Designing a minibinder for a Streptomyces STAS domain

The surface this binder covers is mostly helical, a patch of leucines, valines and alanines bordered by arginines and a glutamate. It belongs to a STAS domain-containing protein from an unclassified Streptomyces. Nothing here is measured: all structures and binding effects are computed predictions.

Target: MTPAVLVLTGPVTRDEVPGLCEEVRALLAATGAGVVVCDVAGLGPPGLDAVELLARLQLTARRSGGGIRLRDPTPALLALLNLVGLTLELEGQPEEREPALCVEEAVEPGDPAV

Starting binder, 71 residues: PSEEERKRAKRLMKEIARKFYERNPELLEVAFGPGGKIEYLDEEMAERILKSLREAGITVEILEKLVESLN

Q: The binder's F20, in helix 1, rests against target V51, E52 and V84, and loop residue I58 against target A76 and L80. Does F20R/I58W reduce predicted affinity?

A: Yes, sharply, and no reliable bound arrangement emerges. Charge beside the valines or extra bulk at position 58 could be responsible.

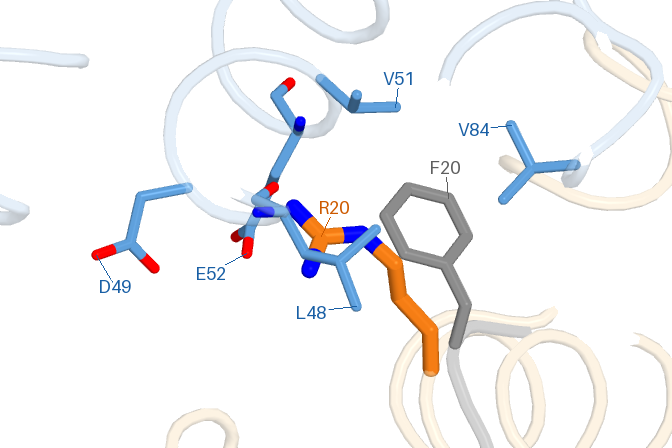
Close-up of F20R laid onto the earlier design's pose near target V51, E52 and V84, with the old side chain gray, the new one orange and target residues blue. The close-ups each come from a single predicted structure, whose polar contacts are dashed; a bond that most other predictions lack is treated as absent in the text.

Q: A17 in helix 1 grazes target L83, while loop residue K37 makes no lasting contact. If we swap in A17V/K37P, does the modelled hold change?

A: Yes, it improves, and this becomes the running best. V17 settles against L83, and the binder's F32 gains a backbone hydrogen bond to target G85. Valine may fill a hydrophobic gap, while proline, still off the target, may stiffen its loop.

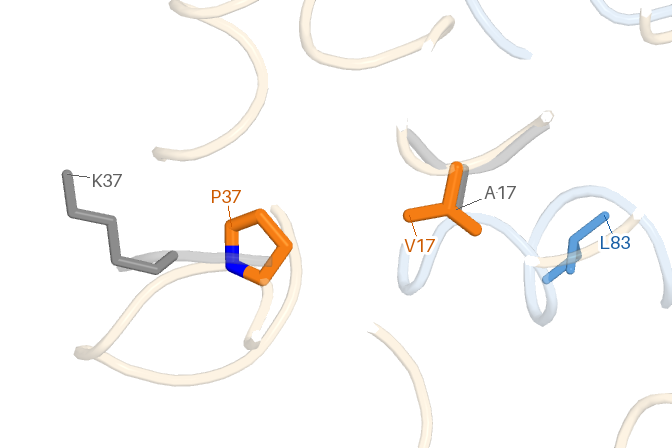
Close-up of A17V/K37P with target L83.

Q: Y21 in helix 1 touches target V84 and hydrogen-bonds to its backbone. E26 in helix 2 touches target L59 and forms a salt bridge with R56. Is Y21W/E26P predicted to be stronger or weaker than the running best?

A: Weaker. Tryptophan preserves the V84 contacts, but proline gives up the salt bridge and may disturb the helix, making it the likelier cause.

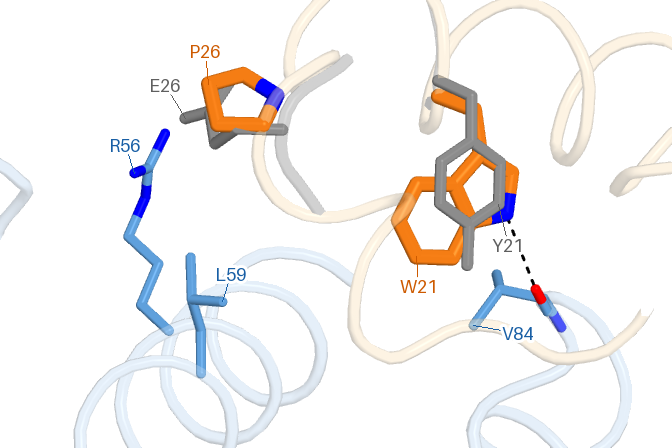
Close-up of Y21W/E26P with target R56, L59 and V84.

Q: S52 in helix 3 brushes target A79 and N82, and L66 in helix 4 meets target L48. Does S52E/L66Y reduce predicted affinity?

A: No, it stays about level, and neither change is kept. The binder's E52 hydrogen-bonds to N82, while Y66 bonds to the target's P46 backbone and touches G47, L48 and L80. These added contacts bring no clear benefit.

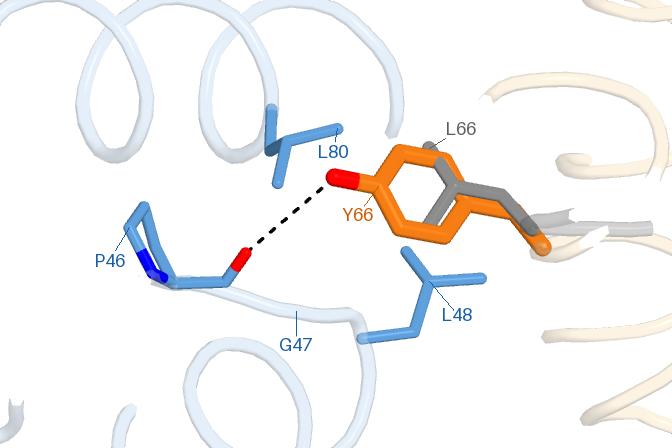
Close-up of L66Y with target P46, G47, L48 and L80.

Q: In helix 2, E26 pairs with target R56, and V30 nestles among target Q58, L59, R62 and L86. Does swapping in E26Q/V30A alter the modelled hold?

A: Yes, it loosens. Neutral glutamine cannot form the salt bridge, and alanine keeps only L59 and a backbone bond to R62. Lost charge and lost packing may both matter.

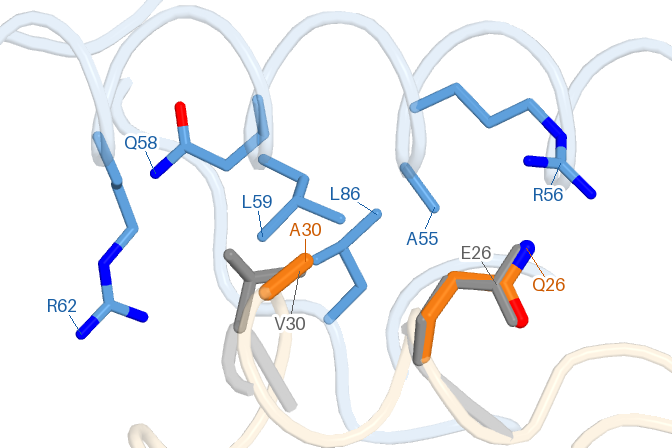
Close-up of E26Q/V30A with target R56, Q58, L59, R62 and L86.

Q: Y21 bonds to the target's V84 backbone, and A56 in helix 3 sits against target P75 and A76. Which better describes Y21I/A56W in the predictions, stronger or weaker?

A: Weaker. I21 has no lasting contact, while W56 reaches only the partners alanine already had. Losing the tyrosine's grip is a plausible cause.

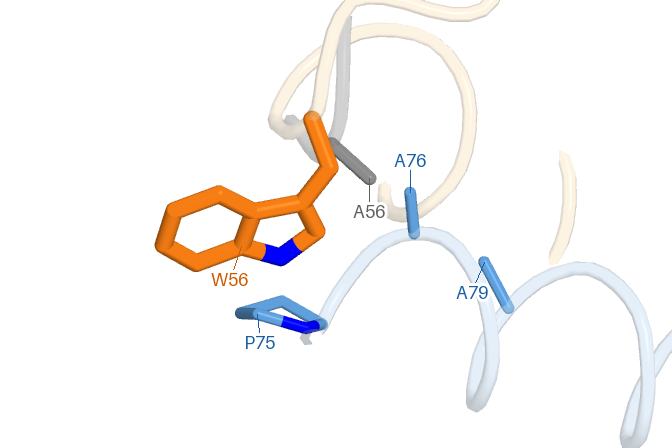
Close-up of A56W with target P75, A76 and A79.

Q: L27 in helix 2 lies across target A55, R56 and L59, and L66 touches target L48. Does L27K/L66A reduce predicted affinity?

A: Yes, greatly. K27 forms a salt bridge with target E52, but leaves R56 and L59, and the binder's N24 and E26 lose their bonds to R56. A66 still touches L48, so the lysine probably does the damage by unsettling this polar network.

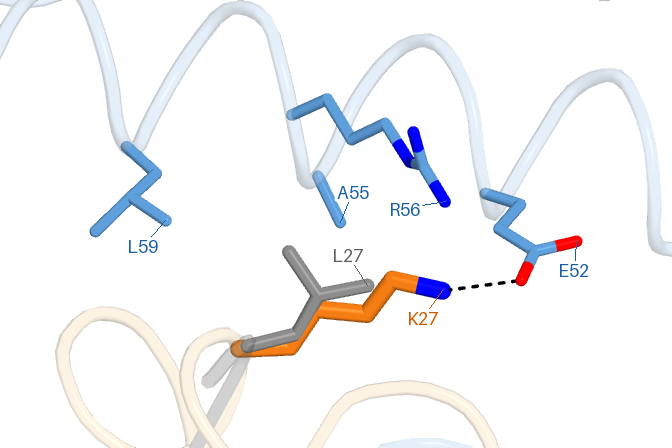
Close-up of L27K with target E52, A55, R56 and L59.

Q: Loop residue F32 touches target V84 and G85, bonding backbone to backbone with the latter, and L66 meets target L48. With F32L/L66A swapped in, is the modelled hold any different?

A: Not really, so the running best stands. L32 keeps the backbone bond and trades V84 for target T87, while A66 retains L48. This tolerance of alanine supports blaming L27K in the previous design.

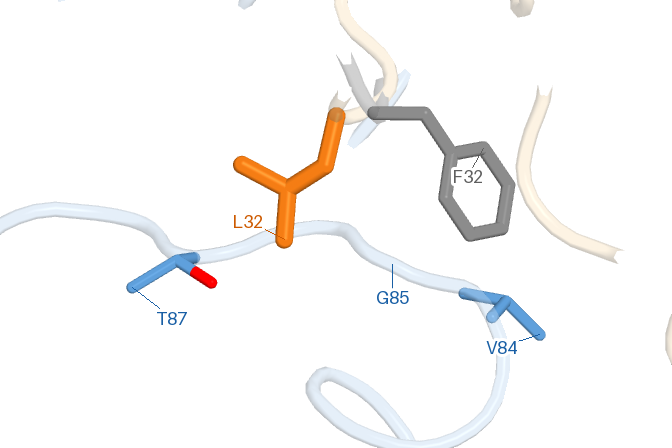
Close-up of F32L with target V84, G85 and T87.

Q: Loop residue N24 touches target E52 and hydrogen-bonds to R56, while A56 meets target P75 and A76. Is N24M/A56S computed to be stronger or weaker?

A: Neither, and it is set aside. Methionine keeps the E52 contact without the hydrogen bond, and serine sits much as alanine did. That bond appears dispensable.

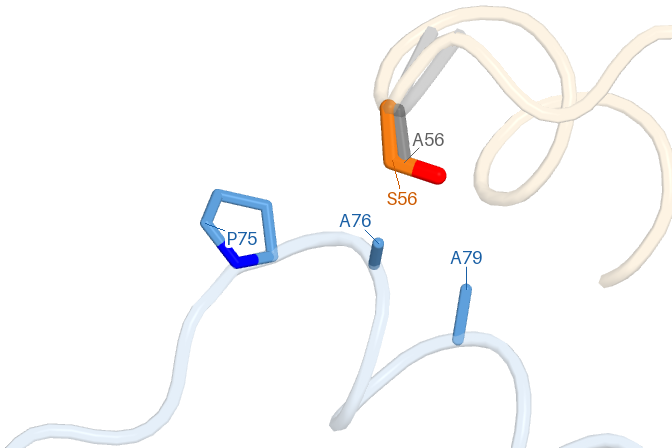
Close-up of A56S with target P75, A76 and A79.

Q: In helix 3, S52 skims target A79 and N82, and L53 leans on A79. Does S52R/L53M reduce predicted affinity?

A: No, it is about the same, and the running best stays. Arginine makes only glancing contact, while methionine shifts to target L83, perhaps exchanging one hydrophobic contact for a comparable one.

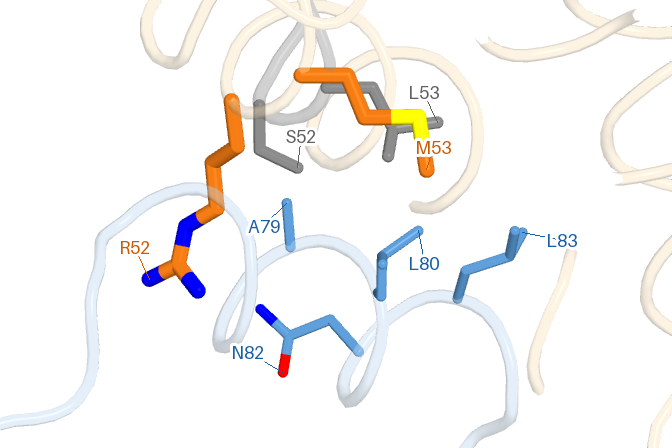
Close-up of S52R/L53M with target A79, N82 and L83.

Q: F32 lies against target V84 and G85, and L70 in helix 4 against target L48. If we swap in F32R/L70V, does the modelled hold change?

A: Not appreciably, and neither change is carried forward. R32 keeps the G85 backbone bond and adds a hydrogen bond to target T87, while V70 still reaches L48. Position 32 may tolerate such different side chains because it binds through its backbone.

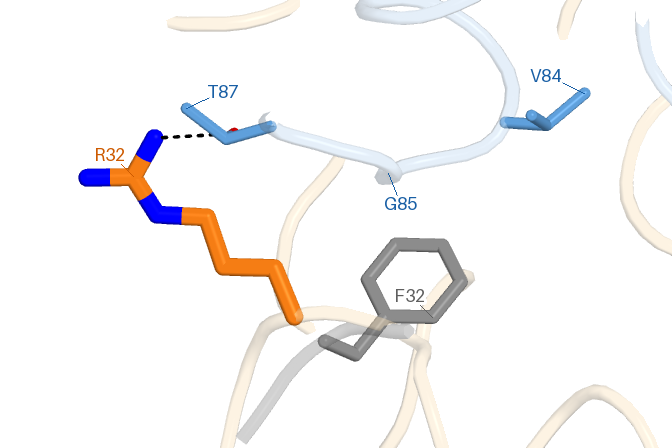
Close-up of F32R with target V84, G85 and T87.

Q: Y21 hydrogen-bonds to the target's V84 backbone, and L53 contacts target A79. Is Y21F/L53K a stronger or a weaker binder in the predictions?

A: A much weaker one. F21 touches V84 but lacks the bonding hydroxyl. K53 reaches target A79, L83 and N82, hydrogen-bonding to the last, yet the binder's I49 loses L83, and its A56 and I58 lose target A76. The missing bond, a charge in a hydrophobic patch, or both could explain this.

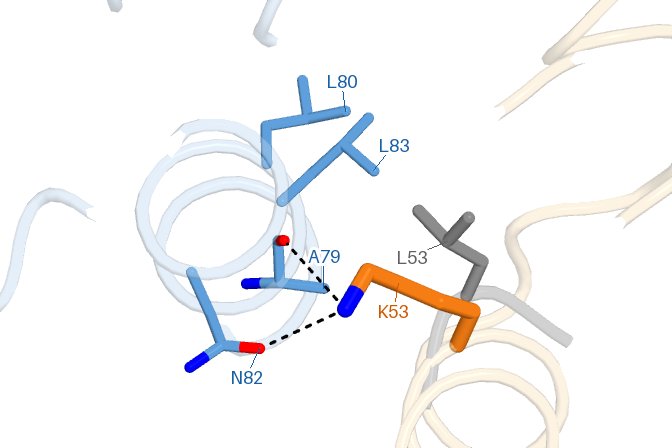
Close-up of L53K with target A79, L80, N82 and L83.

Q: F32 contacts target V84 and G85, and S52 lightly touches target A79 and N82. Does F32L/S52E reduce predicted affinity?

A: No, it raises it, giving a new running best. L32 keeps just the backbone bond, the binder's longer E52 hydrogen-bonds to N82, and its A31 gains contact with target L86. Each change earlier appeared in a neutral design alongside a change at position 66, so neither earns sole credit.

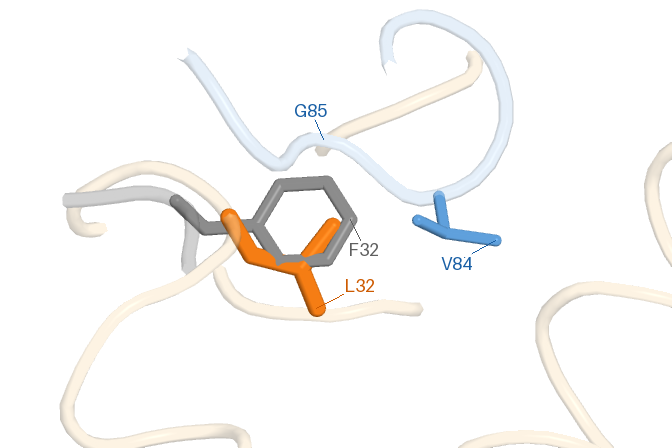
Close-up of F32L with target V84 and G85.

Q: V30 fits against target Q58, L59 and R62, and the binder's E52 bonds to target N82. Does swapping in V30F/E52Y affect the modelled hold?

A: Yes, it weakens. F30 trades L59 for target L86, and neighboring A31 and L32 lose their L86 contact and G85 bond, suggesting that the ring displaces the loop. Y52 touches N82 without a hydrogen bond, which may also cost something.

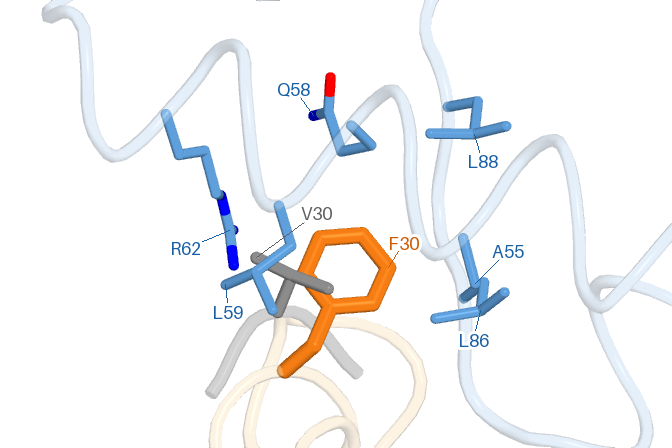
Close-up of V30F with target Q58, L59, R62 and L86.

Q: F20 covers target V51, E52 and V84, and L32 bonds to the target's G85 backbone. Is F20G/L32R expected to bind more strongly or more weakly?

A: Far more weakly. Glycine makes no lasting contact, and the binder's N24, L27 and V30 also shed contacts. R32 keeps the backbone bond and was tolerated before, so removing the ring from a hydrophobic site is the probable cause.

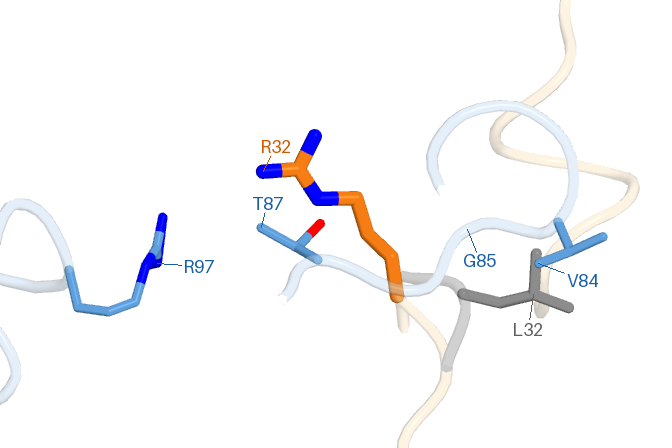
Close-up of L32R with target V84, G85 and T87.

Q: I16 in helix 1 spans target L48 and L83, and the binder's E52 bonds to target N82. Does I16S/E52D reduce predicted affinity?

A: Yes. Serine only grazes the leucines, and aspartate loses the hydrogen bond. Both side chains seem too short, though their effects cannot be separated.

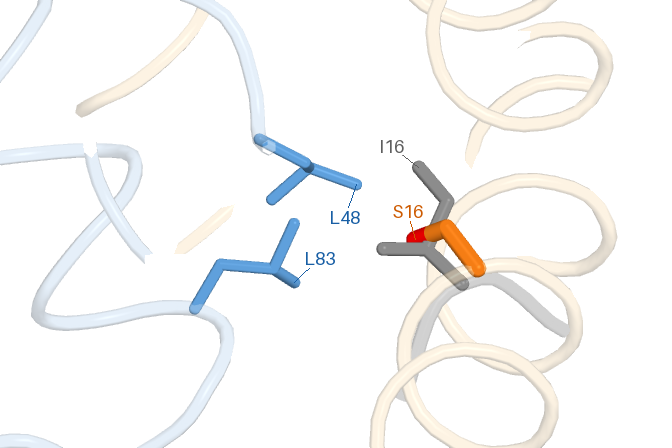
Close-up of I16S with target L48 and L83.

The best design overall carries A17V/F32L/K37P/S52E. It has a confidently modelled interface and is predicted to bind far better than the start.

Final binder: PSEEERKRAKRLMKEIVRKFYERNPELLEVALGPGGPIEYLDEEMAERILKELREAGITVEILEKLVESLN

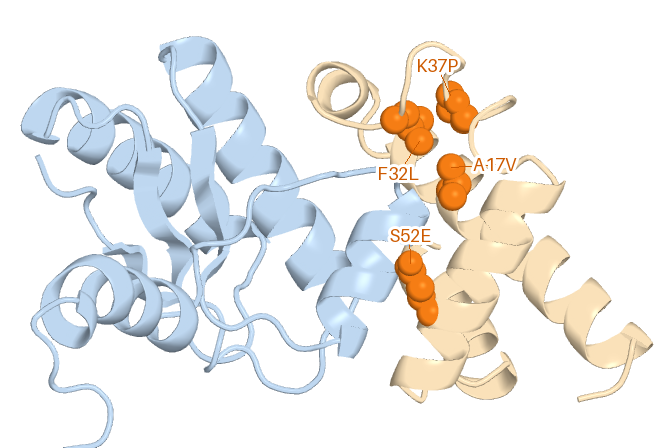
The whole final complex, with the target pale blue, the binder pale orange and side chains that differ from the start as orange spheres.

Since changes came in pairs, lessons about single positions are inferences. The predictions favor a hydrophobic core on the binder: I16 and V17 against target L83, the F20 ring over target V51 and V84, L27 across target A55 and L59, a medium-sized V30, and leucine or methionine at 53. Around it, they favor Y21 bonding to the target's V84 backbone, an acidic E26 facing target R56, and a glutamate at 52 long enough to reach target N82. Proline at 37 accompanies a predicted gain without touching the target.

Binder positions 24, 32, 66 and 70 appear more forgiving, with every substitution at 32 keeping the backbone bond to target G85. The predictions argue against charge at 20, 27 or 53, against stripping down 16 or 20, and against making 30 much smaller or larger, even when the new side chain finds a contact of its own.